# Designing a minibinder for an HxlR-type domain, one substitution at a time

The target is an HTH hxlR-type domain-containing protein from Bacteria, a family of winged-helix transcription regulators. The binder is a 63-residue helical minibinder. Every structure here is a computed model, and whether each change helps or hurts binding is likewise a computer's prediction that no experiment has confirmed.

Target sequence: MGMRGDVYDRNCPSREIANHATSHWGSLVLGKLVEGTKRFSGLRRAVPGISEKMLAQTLQALERDGLVLREVRPVIPPHVDYTLTPLGTQVAEQIRGLFGWIEDNLPSLLAAQQAYDARRVDNV

Starting binder: SDEAFQALFDALVANGLSEEQAQASVDYLKENGIEAFSEKFKDSRADFLHYIEIMNEEAAAQQ

Predicted complex (target, then binder):
Amino acid sequence: MGMRGDVYDRNCPSREIANHATSHWGSLVLGKLVEGTKRFSGLRRAVPGISEKMLAQTLQALERDGLVLREVRPVIPPHVDYTLTPLGTQVAEQIRGLFGWIEDNLPSLLAAQQAYDARRVDNV
Amino acid sequence: SDEAFQALFDALVANGLSEEQAQASVDYLKENGIEAFSEKFKDSRADFLHYIEIMNEEAAAQQ
Repeated sequence: MGMRGDVYDRNCPSREIANHATSHWGSLVLGKLVEGTKRFSGLRRAVPGISEKMLAQTLQALERDGLVLREVRPVIPPHVDYTLTPLGTQVAEQIRGLFGWIEDNLPSLLAAQQAYDARRVDNV
Repeated sequence: SDEAFQALFDALVANGLSEEQAQASVDYLKENGIEAFSEKFKDSRADFLHYIEIMNEEAAAQQ
């Protein structure tokens, strides 16, 4: 238990896990699973723009990382449920904090974007 | 009708459900009617295709 990773070391396994959890789709999927267990179609609806193929690939990586539990439901209608593991919950809460900060600061971020864009148009 | 139920059963099996799952789906329709069936299965294509993919993956892993 004494080993700590280093996400800035390209050879450290923590780098790949960080890439999955902070990827465009991985972070959004983790964030939505904070709401509770979701079947595959529910996740697809909850993350607009994700394709079924990309969602499946994202969930496979997160499951392999131990962040998401997959449960096959041979019921009516048959489906597959996904739930955060205890580790997944901890990581997803960190991600929710980041998204919350962005949402809370959106006016300032947009103003900065507008100022940047105006300089490029007005120049020279 | 019995012909419509058999056609549904056959289609479900052709799309990879076990006969038991297919029969259970048909029984649900018979017992609950088309409106309840439609609500229960409204996203079932995506869920079904993904379910089949996972079942095939698990079968390959088990040998």

In the starting model, helix 3 of the binder does most of the work. Near its beginning, K40 and F41 lie against target I76 and P77, while D43 and D47 face a polar patch containing R39, S41 and R45. D47 is especially busy, with a salt bridge to R39 and hydrogen bonds to S41. Farther along, F48 touches P78, H50 hydrogen-bonds to Y82, Y51 nestles among V72, P74, P78, H79 and V80, and I54 meets R70 and V80. Near the helix's end, E57 and E58 form salt bridges with R70. Helix 2 adds little beyond A24 against I76, and L17, in a loop, touches P78.

Each candidate below changes the best design so far. Try to answer each question before reading on.

## F48D

Relative to the best design so far, is the F48D candidate a tighter or a looser binder of the target?

Looser, by prediction, so the starting design stays. F48 sits in helix 3 with its aromatic ring against target P78. The model finds no placement of the candidate it can trust, so only the lost contact can be read. Aspartate is small and charged, probably a poor partner for a proline.

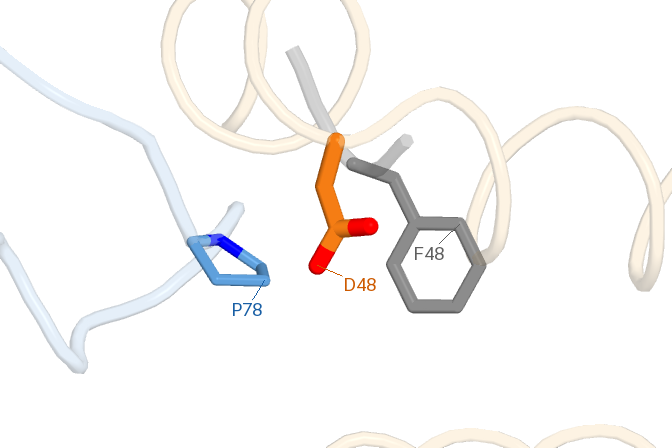
The F48D substitution near target P78, laid onto the earlier design's pose, with the old side chain gray, the new one orange and target residues blue. The close-ups each come from a single predicted structure, whose polar contacts are dashed; the text goes by what most predictions agree on, which may be fewer bonds.

## I54L

We are deciding which designs to keep: should the I54L candidate bind worse than the best design so far?

Yes, it is predicted to bind worse, and I54 is kept. This helix 3 residue rests on target R70 and V80. Leucine is just as greasy and the same size, so the contacts do not explain the loss; a preference for isoleucine's branched shape is one possibility. The candidate's own pose is too uncertain to settle it.

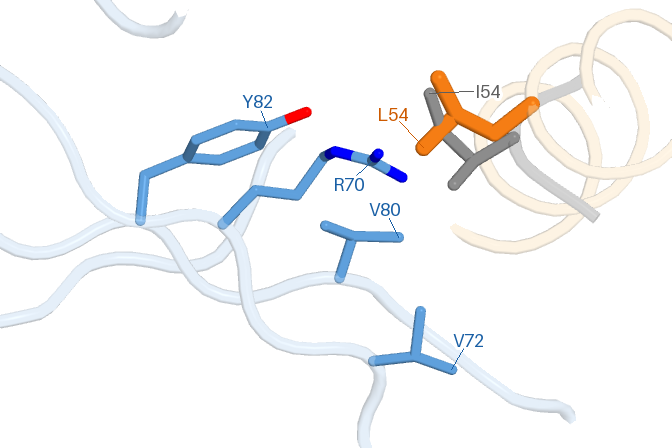
The I54L substitution, with target R70, V72, V80 and Y82.

## F41P

Sort F41P into one of three bins: stronger binder, weaker binder or no change.

Weaker binder, the prediction says, and the design is left as it was. F41, early in helix 3, lies against target I76 and P77. Proline gives up the aromatic ring and also tends to disrupt a helix, so either effect may contribute. No reliable pose emerges for the candidate.

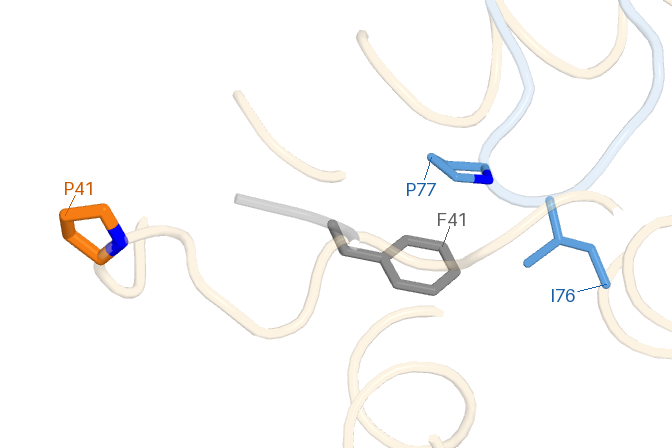
The F41P substitution near target I76 and P77, laid onto the earlier design's pose.

## D43N

Does D43N favour or disfavour complex formation with the target?

It is predicted to disfavour it, so D43 remains. In helix 3, D43 touches target S41 and forms a salt bridge with target R45. Asparagine is nearly the same size but carries no charge, so the likely cost is that salt bridge. The candidate's placement is not modelled with confidence.

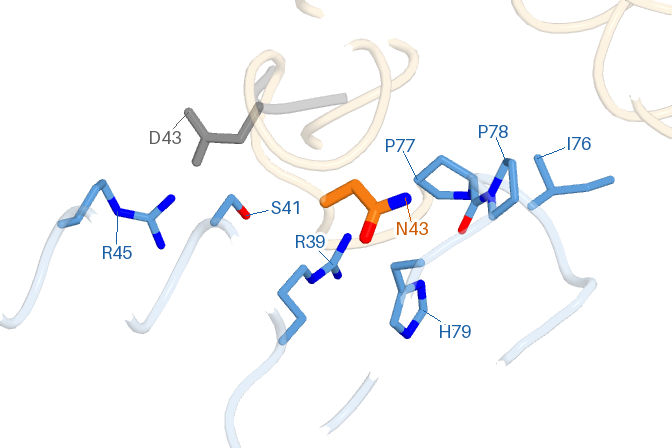
The D43N substitution, laid onto the earlier design's pose, with target R39, S41, R45, I76, P77, P78 and H79.

## F48M

Back to position 48: does the F48M candidate bind more tightly or more loosely than the best design so far?

More tightly, according to the prediction, and F48M is carried forward. Methionine keeps the contact with target P78 that phenylalanine made. A flexible, nonpolar side chain evidently suits this spot in the model, though the contact list alone does not show why it should beat the ring.

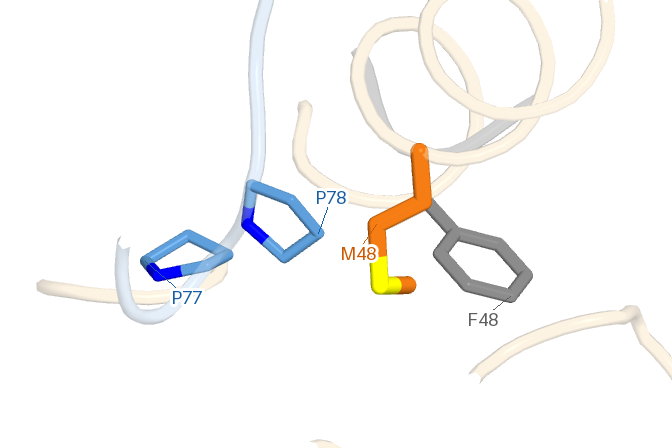
The F48M substitution, with target P77 and P78.

## Q21W and S44W

Two substitutions arrive together, Q21W in helix 2 and S44W in helix 3. Should this candidate bind worse than the best design so far?

No, it should bind far better, by prediction, and both changes are carried forward. Q21 has only marginal contact with target I76 and P78; W21 covers P74, V75, I76 and P78. Position 44 meets P77 before and after. Elsewhere, Y28 gains P77, E39 pairs with target R45 and D43 with target R44, while L17 loses P78. The large nonpolar surface of W21 is a plausible source of the gain, but the pair was not separated.

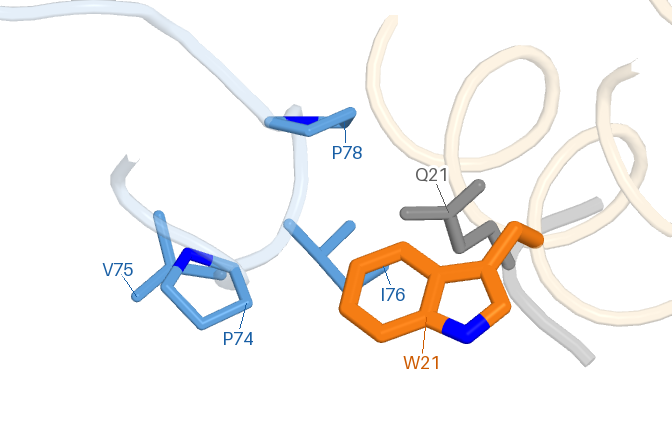
The Q21W substitution, with target P74, V75, I76 and P78.

## A24Q

Which bin suits A24Q: stronger binder, weaker binder or no change?

No change is predicted, so A24 stays. This helix 2 residue touches target I76, and glutamine does the same. The longer, polar side chain seems to be tolerated without adding anything useful. A small contact between binder A46 and target E52 disappears, with no visible effect on the ranking.

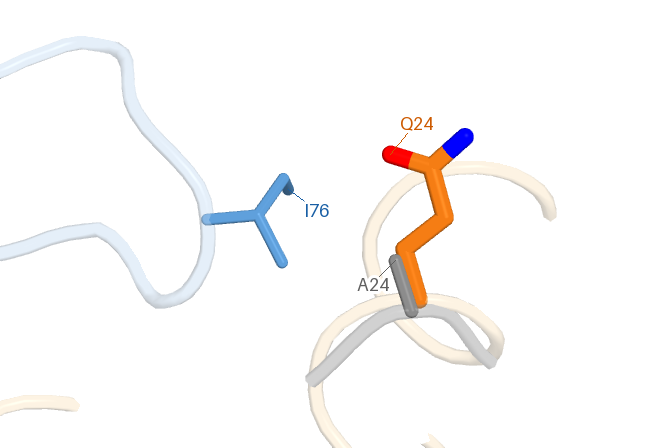
The A24Q substitution, with target I76.

## Y51F

Is complex formation favoured or disfavoured by Y51F?

Neither; the predicted binding is about the same, and Y51 is retained. In helix 3, the aromatic ring still lies against target V72, P78 and V80, and it now reaches P74 too. Phenylalanine lacks only tyrosine's hydroxyl, so that group probably matters little here. Around it, E57 gains a salt bridge with target R70 while W44 loses P77.

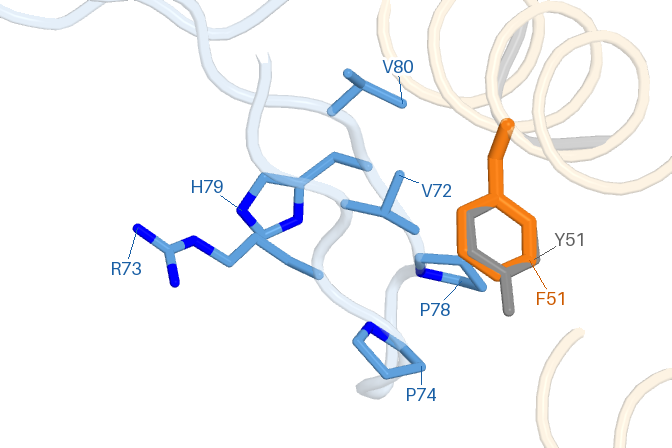
The Y51F substitution, with target V72, R73, P74, P78, H79 and V80.

## D47T

Is the D47T candidate a tighter or a looser binder than the best design so far?

Much looser, in the model's estimate, so D47 stays. From the middle of helix 3, D47 forms a salt bridge with target R39, hydrogen-bonds to S41 and to its backbone, and touches H79. Threonine is polar but uncharged, so it cannot replace the salt bridge. That is the likeliest reason for the large drop, although the candidate's pose is unclear.

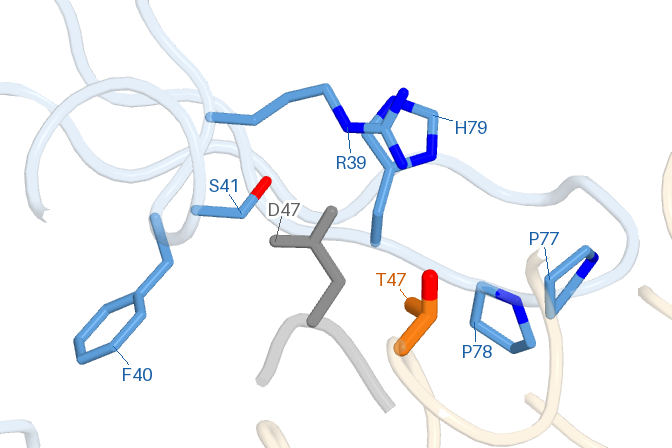
The D47T substitution, with target R39, F40, S41, P77, P78 and H79.

## A11E

Would you expect the A11E candidate to bind worse than the best design so far?

The prediction says no: it should bind far better, and A11E is carried forward. Yet position 11, in helix 1, has no steady contact with the target as alanine or as glutamate. Elsewhere L17 regains P78, S25 meets P77 and W44 reaches target R39, while A46 loses F40 and E52. These modest shifts do not clearly account for so large a gain.

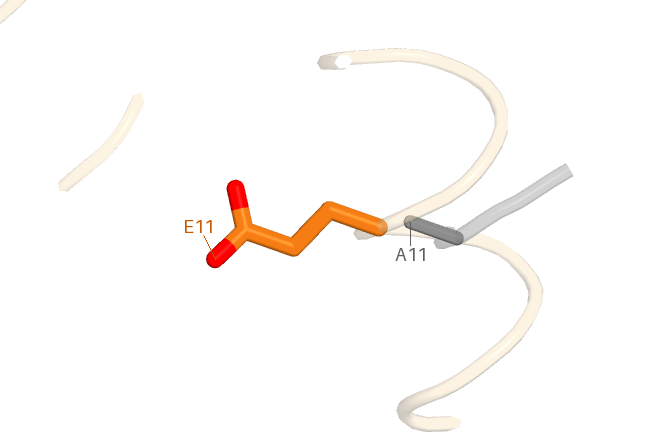
The A11E substitution, with no target residue close enough to be drawn.

## W21L and S25T

Now W21L and S25T, both in helix 2, are tried together. Stronger binder, weaker binder or no change?

Weaker binder is the prediction, and neither change is kept. L21 holds on to target I76 and P78 but gives up P74 and V75, while T25 still touches P77 as S25 did. The smaller leucine covers less nonpolar surface, which may explain the loss, but the two substitutions were not tested apart.

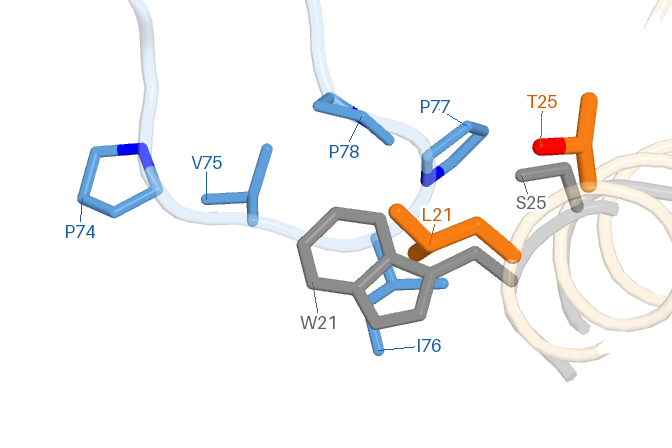
The W21L and S25T substitutions, with target P74, V75, I76, P77 and P78.

## Y28P and D43A

With Y28P in helix 2 and D43A in helix 3, is complex formation favoured or disfavoured?

Disfavoured, the model predicts, so both original residues stay. P28 loses Y28's contact with target P77. A43 loses the salt bridges to target R44 and R45 and is left only grazing S41. Missing charge and a missing aromatic ring could both hurt, and this candidate cannot say which weighs more.

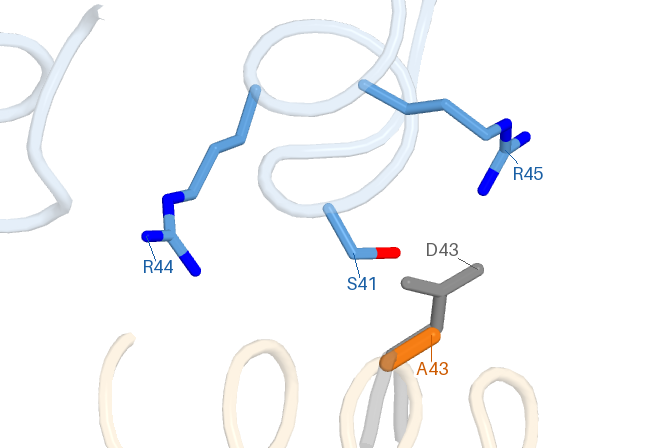
The D43A substitution, with target S41, R44 and R45.

## A24Q once more

A24Q returns, now on the improved design. Is it a tighter or a looser binder this time?

Neither; predicted affinity again matches the best design so far, and A24 remains. Glutamine keeps the contact with target I76, and W21 loses V75. The repeated result suggests that this position tolerates a longer polar side chain but gains nothing from it.

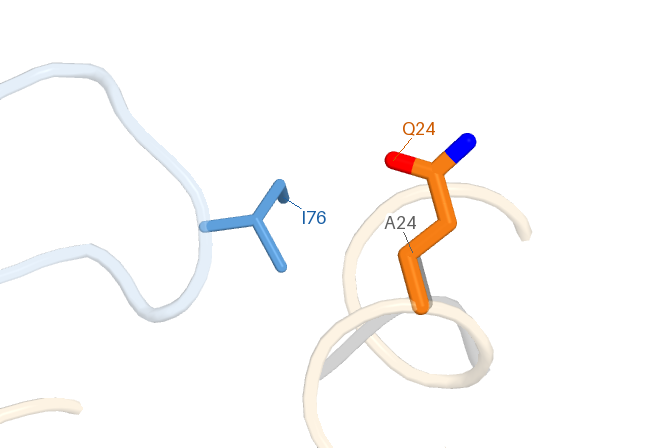
The A24Q substitution on the later design, with target I76.

## S25W and L29V

S25W and L29V both fall in helix 2. Should this candidate bind worse than the best design so far?

Yes, far worse by prediction, and both are dropped. W25 trades target P77 for P78, and V29 loses the slight contact L29 had with P77. Meanwhile L17 loses P78, and W21 lets go of P74 and V75. A bulky residue at 25 may crowd its neighbours, but the pair leaves the blame unassigned.

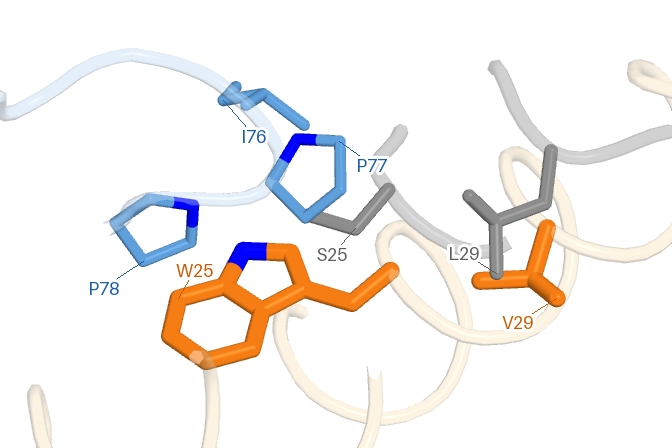
The S25W and L29V substitutions, with target I76, P77 and P78.

## A24R and E57Y

Sort the pair A24R, in helix 2, and E57Y, in helix 3, into a bin: stronger, weaker or no change.

No change, as predicted, and the design stands. R24 still touches target I76, and Y57 grazes Q60 just as E57 did. With both contacts preserved, a level result is unsurprising, though two opposing effects could also cancel.

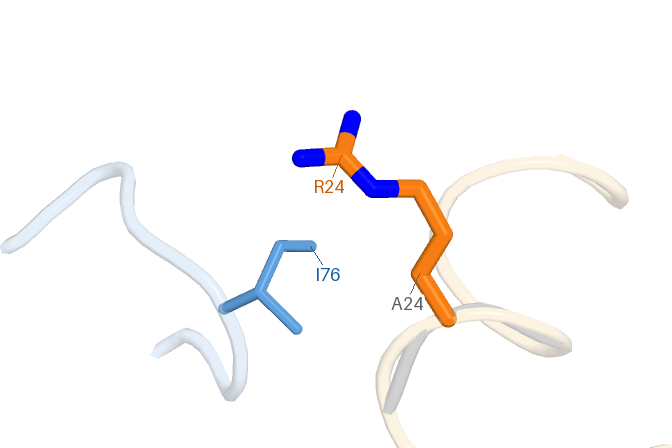
The A24R substitution, with target I76.

## W44E

Does W44E, in helix 3, favour or disfavour complex formation?

Neither; predicted binding is about the same, and W44 is kept. W44 lies across target R39, P77 and H79. E44 gives up that broad contact but forms a salt bridge with R39. Charge pairing may roughly compensate for the lost surface, even as L17 loses P78.

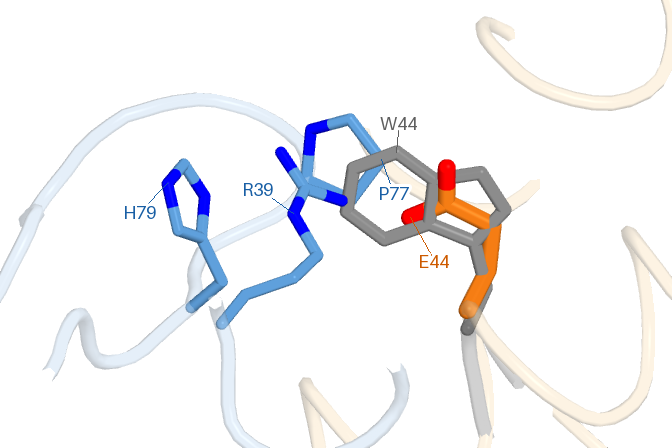
The W44E substitution, with target R39, P77 and H79.

## The design that comes out on top

The best design overall carries F48M, Q21W, S44W and A11E, and it is predicted to bind far more strongly than the starting design.

Final binder: SDEAFQALFDELVANGLSEEWAQASVDYLKENGIEAFSEKFKDWRADMLHYIEIMNEEAAAQQ

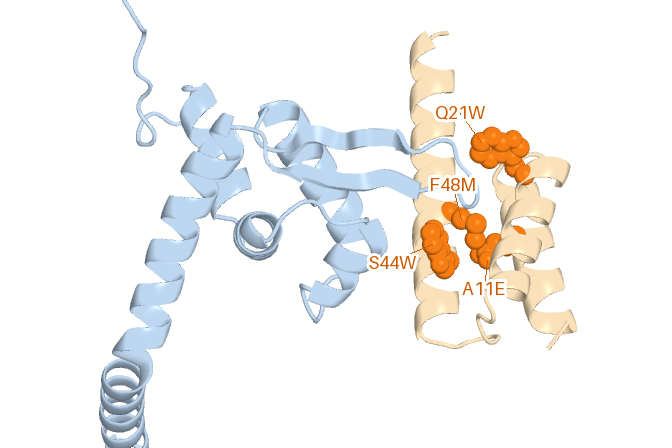
The whole final complex, target pale blue and binder pale orange, with the side chains that differ from the start as orange spheres.

## What this target wants from a binder

The predictions favor a binder that meets two neighbouring surfaces in different ways. Against the target's basic patch, they favor acids: D47 facing R39 and S41, and D43 facing R44 and R45. Removing the charge at 47 costs a great deal, and both candidates that remove it at 43 rank worse, one of them alongside Y28P.

Against the nonpolar stretch from P74 to P78, they favor nonpolar side chains: F41, methionine at 48, and probably a large aromatic at 21, where the evidence comes only from paired changes. A charge at 48 or a proline at 41 is best avoided. Position 51 accepts tyrosine or phenylalanine, and 54 prefers isoleucine to leucine.

Some positions are forgiving. Position 24 tolerates glutamine, and apparently arginine, without benefit, while 44 works with tryptophan or glutamate. Tryptophan at 25 looks risky, though it was tried only with L29V. Finally, A11E is a reminder that a change away from the interface can matter in the predictions for reasons the contacts do not reveal.